# A small helical binder on a HicB-family antitoxin, one mutation at a time

## The two chains and the site

Our target is a HicB-family antitoxin from bacteria, and the stretch we work with may be a single domain of it. In bacteria, proteins of this family typically neutralise a partner toxin called HicA.

The target sequence: MILDIIVKKTDDGFTAEIPSLKGCESWAHDEETVLDKILEIASFYLKIDTLKKLKLDKARVSKNKSVYKLVVEKEFL

The binder is a 77-residue minibinder built from helices, and this is where it starts: NNLPIDEGEARAALAEAEALAREQGDEVIADFVEHLQGKSAQEIKGFLHDLVSLFSANFPGNPKAEELIRRFRRLAQ

Backbone model:
Amino acid sequence: MILDIIVKKTDDGFTAEIPSLKGCESWAHDEETVLDKILEIASFYLKIDTLKKLKLDKARVSKNKSVYKLVVEKEFL
Amino acid sequence: NNLPIDEGEARAALAEAEALAREQGDEVIADFVEHLQGKSAQEIKGFLHDLVSLFSANFPGNPKAEELIRRFRRLAQ
């Protein structure tokens, strides 16, 4: 299963969202932190007991926007 | 005296938020909110804007949720 994480740089930090998961979004001062936080929130939506079951691939980068692919292995669903 | 951010108020808001989520049958949101109780006050503060987003998206028009959202915003300031 593959989900999109959309990360946007803002004036005061970074936002991240997973559009396919209702209300799954986060904000932080830096990109590493916002990704860590959105993965933690997403693990509850996906009912995954460890973040080790999740892989991130940076798929697209533009000026103020990065799209990551969140890869969830089928055997861990 | 300059009062610090009230950890007790933050934890009370989380307890009420978890109870609301469980009342509404949203075990995903409830489990995530319960998970936050295991964090430090500073870590909880870092998730308050995320809680606003989660509750706004998942409990639209719910008066108890609207009250909790106002409390989360105030605590995040």

Nobody has taken any of this to the bench: the structures and the effects of the mutations alike are computed predictions.

Look at the target's side first. One helix offers K37, E40, I41, F44 and Y45, so it mixes charge with a greasy, aromatic patch. Beside it lie a strand with E25, S26 and W27, a loop with K22 and G23, and K47 in another loop.

The binder answers with two helices. From helix 2, V28, D31, F32 and H35 lie against F44, and some of them reach its neighbours. From helix 3, F47, D50, S53, L54, A57 and N58 run from the target's helix to its K22 loop. Between the two helices, K39 pairs with E40.

Each variant is compared with the incumbent, the best design so far. Try to guess each result before I give it.

## The K39 loop and the K22 end of helix 3

The first variant carries two mutations, K39N and A57Q. In the incumbent, the binder's K39 forms a salt bridge with the target's E40. A57 packs against K22, and its backbone hydrogen-bonds to that same residue.

Here's what K39N with A57Q is predicted to do to this binder: it lowers affinity, and by a lot. The incumbent stays. The model can't place either new side chain with confidence. Asparagine has no charge to offer E40, and glutamine is much bulkier than alanine, so either change could plausibly hurt. Made together, they can't be told apart.

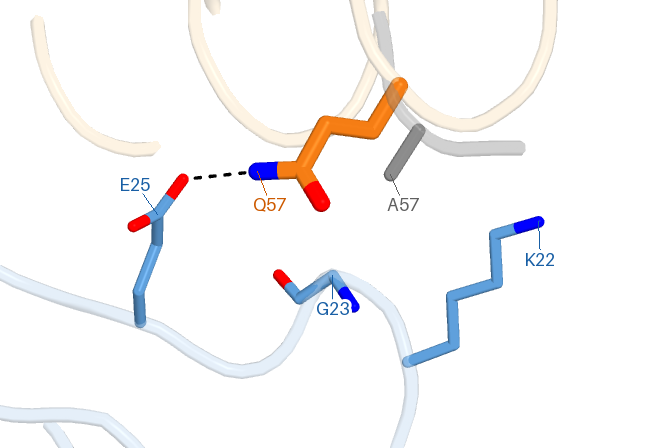
Close-up of A57Q, with the old side chain in gray, the new one in orange and the target's K22, G23 and E25 in blue. Here and below, any dashes link polar atoms that lie close in one sampled model; a bond that most other predictions lack is treated as absent in the text.

Next comes N58E, one residue along. The binder's N58 uses its side chain to hydrogen-bond to the backbone of K22. Glutamate would bring a negative charge close to a lysine, which sounds attractive on paper.

The N58E variant shows reduced predicted binding to the target, so the incumbent holds. E58 makes only slight contact with K22 and G23, and no salt bridge appears. Elsewhere D50, S53 and L54 each lose some packing. The likely reason is that the lost hydrogen bond isn't repaid by the new charge.

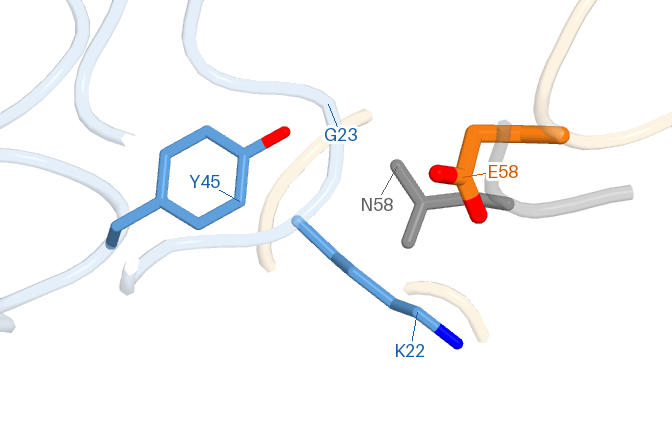
Close-up of N58E, old side chain gray and new one orange, with the target's K22, G23 and Y45 in blue.

## The middle of the interface: D50, F32 and L54

Now D50R. The binder's D50 is a busy residue: it hydrogen-bonds to S26 and to the backbone of W27, forms a salt bridge with K37, and packs on S26 and I41. Arginine is longer and reverses the charge.

D50R against the incumbent, on predicted binding: a large advantage to the incumbent, which we keep. The new side chain has no dependable position in the model. A positive charge near K37 probably repels it, where the aspartate attracted it.

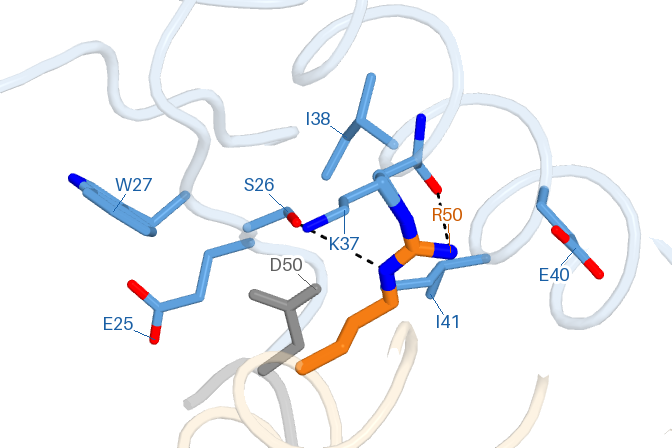
Close-up of D50R, old side chain gray and new one orange, with the target's E25, S26, W27, K37, I38, E40 and I41 in blue.

Across on helix 2 we try F32E. The binder's F32 packs on I41 and F44, in the greasy part of the target's helix.

The effect of F32E on target engagement is predicted to be strongly reduced relative to the incumbent, and the mutation is dropped. The model gives no trustworthy placement for E32. The inference is simple: a charged side chain is a poor match for an isoleucine and a phenylalanine.

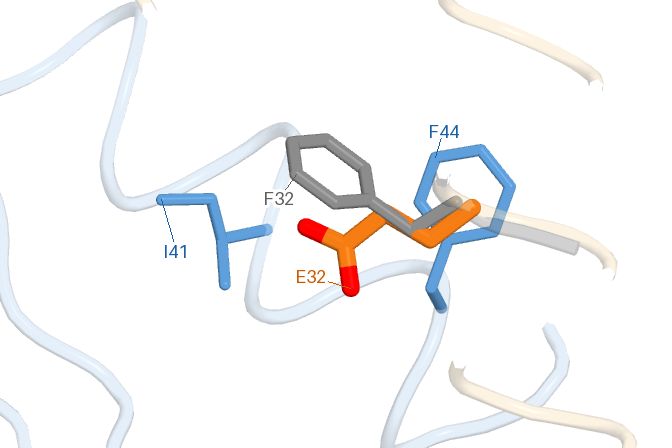
Close-up of F32E, old side chain gray and new one orange, with the target's I41 and F44 in blue.

L54V is a gentler change, one greasy residue for a slightly smaller one. The binder's L54 packs on I41 and Y45.

The L54V variant probably binds much less strongly, according to the prediction, so leucine stays for now. V54 only grazes G23 and Y45, and V28 loses its packing on F44. Valine's smaller size may account for the thinner contact, though that is a tentative reading of a large drop.

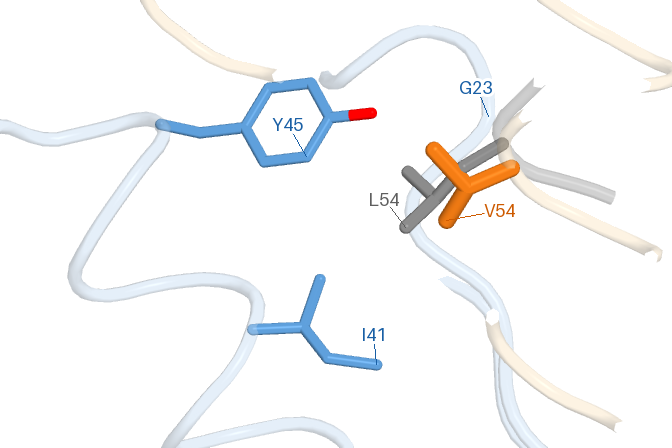
Close-up of L54V, old side chain gray and new one orange, with the target's G23, I41 and Y45 in blue.

## Away from the contact surface: D26 and L3

D26N sits in a binder loop just before helix 2. D26 has no steady contact with the target, and the mutation simply removes a negative charge.

Of the two, the incumbent and the D26N variant, the predicted better binder of the target is the variant. It becomes the new incumbent, and everything that follows carries N26. The new residue doesn't touch the target steadily either, so the contacts don't explain the gain.

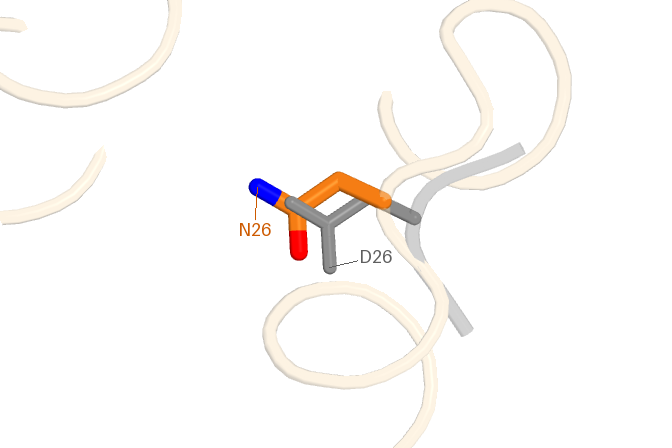
Close-up of D26N, old side chain gray and new one orange, with no target residue close enough to be drawn.

L3R is also off the interface, in the loop near the start of the chain. L3 makes no steady contact with the target, and arginine would add a positive charge there.

Here's what L3R is predicted to do to this binder: it keeps affinity about the same. The incumbent is retained. R3 finds no steady contact of its own, which fits a mutation that the target hardly notices.

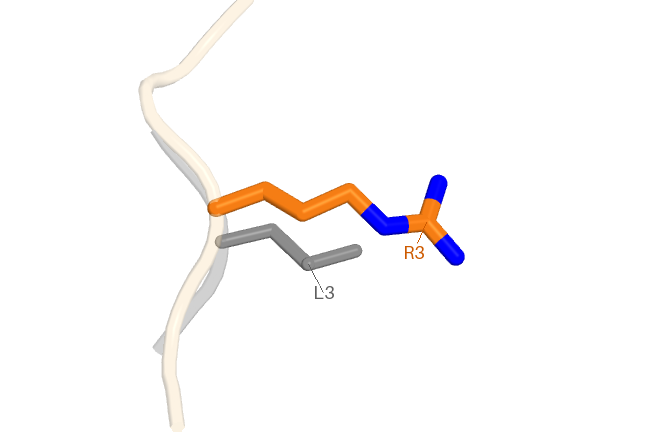
Close-up of L3R, old side chain gray and new one orange, with no target residue close enough to be drawn.

## The greasy and aromatic patch, and its neighbours

Two mutations arrive together here, F47W and L54M. In the current incumbent, the binder's F47 packs on K37 and L54 packs on Y45.

The F47W and L54M variant shows roughly unchanged predicted binding to the target, and isn't carried forward. W47 spreads over K37, E40 and I41, while M54 makes only light contact with G23, I41 and Y45, and D50 loses its packing on I41. Perhaps the larger aromatic's gains are offset by those losses, but the pair can't be separated.

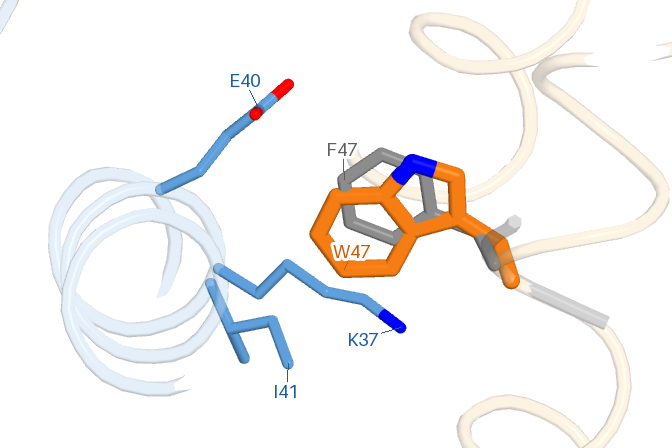
Close-up of F47W, old side chain gray and new one orange, with the target's K37, E40 and I41 in blue.

The next pair is I29V with H35Q, both on helix 2. I29 brushes against Y45. H35 hydrogen-bonds to E40 and packs on F44.

I29V with H35Q against the incumbent, on predicted binding: advantage to the incumbent, which remains in place. Q35 keeps both of the histidine's contacts, while V29 loses the light touch on Y45. That loss looks too small to explain the result with any confidence.

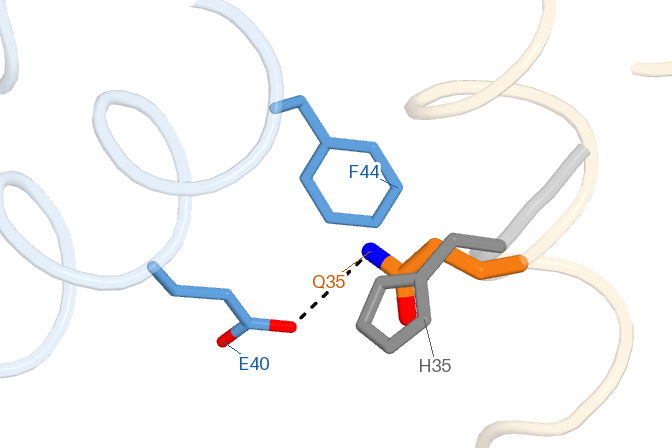
Close-up of H35Q, old side chain gray and new one orange, with the target's E40 and F44 in blue.

Now A13V with L54A. A13 is on helix 1, with no steady target contact. L54 packs on Y45, and alanine would cut that side chain back almost to nothing.

The effect of A13V with L54A on target engagement is predicted to be improved relative to the incumbent. Both mutations are kept. V13 still has no steady contact, and A54 only skims G23. Around them, F47 gains packing on I41, A57 packs on K22, and N58 hydrogen-bonds to the backbone of K22. One possibility is that a smaller residue at 54 lets its neighbours settle closer, but A13V may share the credit.

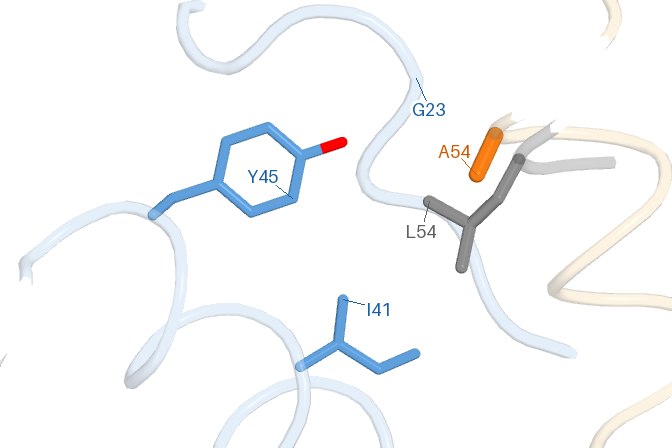
Close-up of L54A, old side chain gray and new one orange, with the target's G23, I41 and Y45 in blue.

F47E with A54L tests both helix 3 positions again. F47 now packs on K37 and I41, and A54 barely meets G23.

The F47E and A54L variant probably binds less strongly, by prediction, and the incumbent survives. L54 regains its packing on Y45, but E47 lies close to E40, and A57 loses its hold on K22. Two like charges near each other are a plausible cost, although the leucine could also contribute.

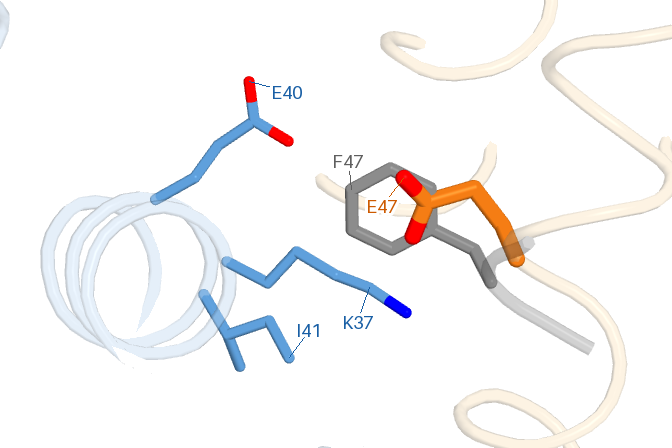
Close-up of F47E, old side chain gray and new one orange, with the target's K37, E40 and I41 in blue.

H35W with F47D follows. H35 hydrogen-bonds to E40 and packs on F44, and F47 packs on K37 and I41 as before.

Of the two, the incumbent and the H35W and F47D variant, the predicted better binder of the target is the incumbent. W35 packs on E40 and F44 without the hydrogen bond. D47 gains a salt bridge with K37, yet K39 loses its own with E40. The new salt bridge seemingly doesn't make up for what is lost, including the phenylalanine's packing on I41.

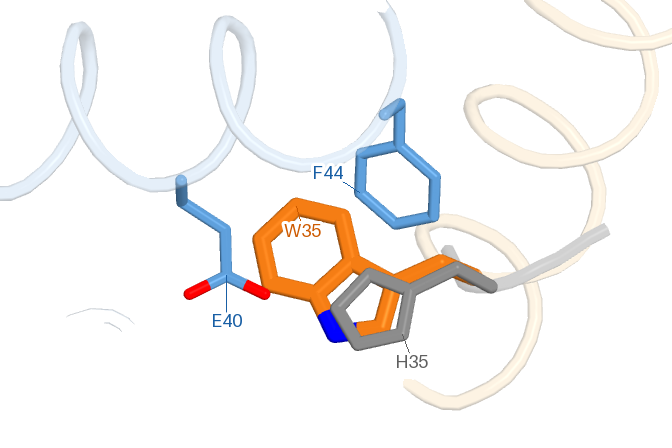
Close-up of H35W, old side chain gray and new one orange, with the target's E40 and F44 in blue.

Then D31F, on helix 2. The binder's D31 packs on F44, so an aromatic residue here might look like a natural partner.

Here's what D31F is predicted to do to this binder: it lowers affinity sharply. D31 stays. F31 packs on K47 instead of F44, V28 loses F44 too, and D50 loses its hydrogen bond to the backbone of W27. The bulkier side chain probably disturbs the neighbouring fit.

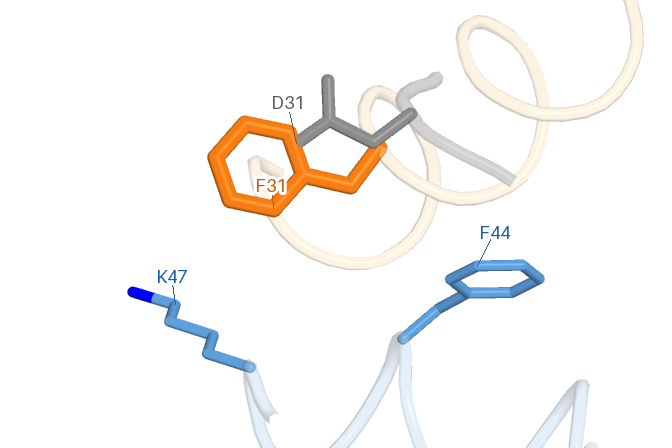
Close-up of D31F, old side chain gray and new one orange, with the target's F44 and K47 in blue.

## Helix 3 once more: N58 and D50

N58M returns to the K22 loop. The binder's N58 is hydrogen-bonding to the backbone of K22, and methionine would swap polarity for grease.

The N58M variant shows greatly reduced predicted binding to the target, and asparagine is kept. M58 does pack on K22, and H49 picks up packing on W27, but A57 lets go of K22. The missing hydrogen bond is the likeliest cost.

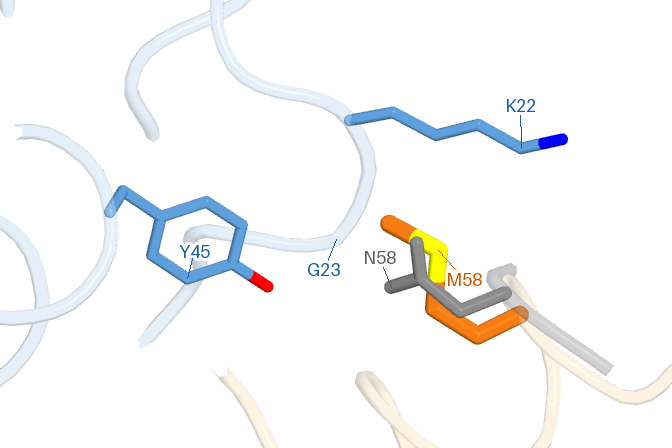
Close-up of N58M, old side chain gray and new one orange, with the target's K22, G23 and Y45 in blue.

N58D is the closest swap in size at this position, and it trades a neutral side chain for a negative one. The hydrogen bond to the backbone of K22 is again what's at stake.

N58D against the incumbent, on predicted binding: a large advantage to the incumbent, which we keep. D58 has no steady contact with the target. H49 gains packing on W27, while D50, S53 and A57 all lose some of theirs. As with glutamate, a negative charge seems unable to replace the neutral asparagine.

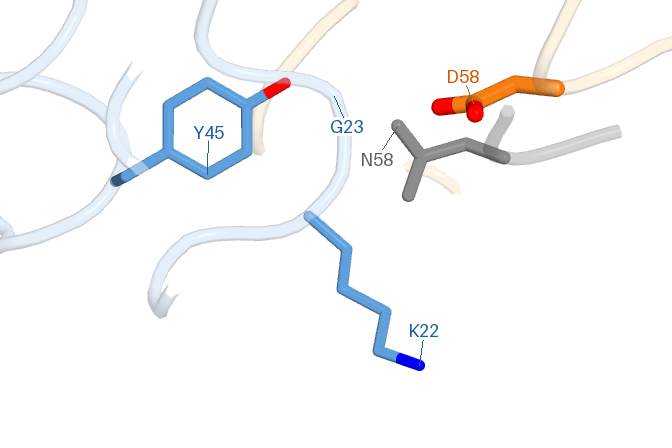
Close-up of N58D, old side chain gray and new one orange, with the target's K22, G23 and Y45 in blue.

That brings us to D50S. D50 still has its hydrogen bonds to S26 and to the backbone of W27, its salt bridge with K37, and its packing on S26 and I41. Serine is smaller and uncharged.

The effect of D50S on target engagement is predicted to be improved relative to the incumbent, and S50 is carried forward. The serine hydrogen-bonds to the backbone of E25, and nearby H49 now hydrogen-bonds to E25 and packs on E25 and S26. Those new contacts may compensate for the lost salt bridge, though they don't prove why the balance tips this way.

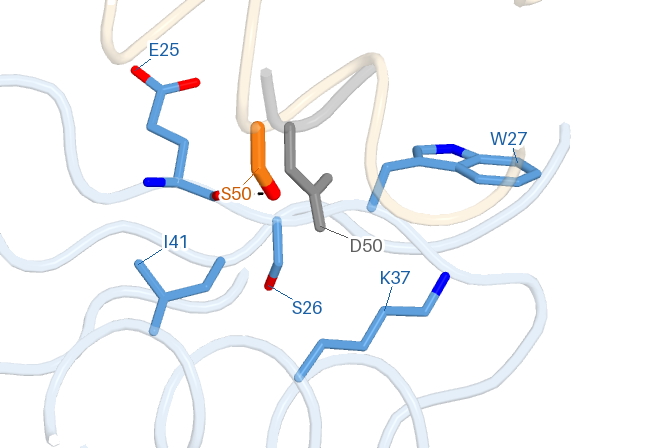
Close-up of D50S, old side chain gray and new one orange, with the target's E25, S26, W27, K37 and I41 in blue.

## The complex as a whole

This last variant is the overall best. It carries A13V, D26N, L54A and D50S, and it is predicted to bind far better than the starting design.

The final sequence: NNLPIDEGEARAVLAEAEALAREQGNEVIADFVEHLQGKSAQEIKGFLHSLVSAFSANFPGNPKAEELIRRFRRLAQ

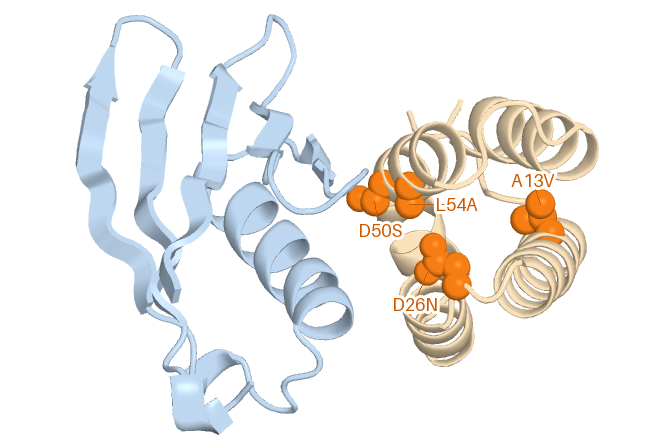
The whole final complex, with the target in pale blue, the binder in pale orange and the side chains that differ from the start as orange spheres.

## What this target wants from a binder

The predictions favor a greasy, aromatic residue facing I41 and F44. F32 fills that role, and a charge there is costly. At position 47 an aromatic also looks preferable: tryptophan roughly holds level, while both acids do worse, though each of those variants carried a second mutation.

Around that patch, polar residues matter. H35 serves E40 and F44, and both variants that replace it lose ground, again in company with other changes. Keep D31, since a bulky phenylalanine there is predicted to be very damaging. K39 offers E40 an opposite charge, but its removal was never tested alone.

Near K22, the advice is firmest at position 58. Asparagine beats glutamate, aspartate and methionine, so a neutral polar side chain that reaches the loop's backbone is favored over either charge or grease. A57 is best left small, with the caution that its one replacement came alongside K39N.

Position 50 tolerates a small polar serine and rejects arginine, so avoid positive charge beside K37. At position 54, more contact isn't automatically better: alanine arrives with a gain, valine with a large loss, and methionine with little change. Finally, D26N is a reminder that a helpful mutation may sit off the interface, where contacts alone can't tell us why.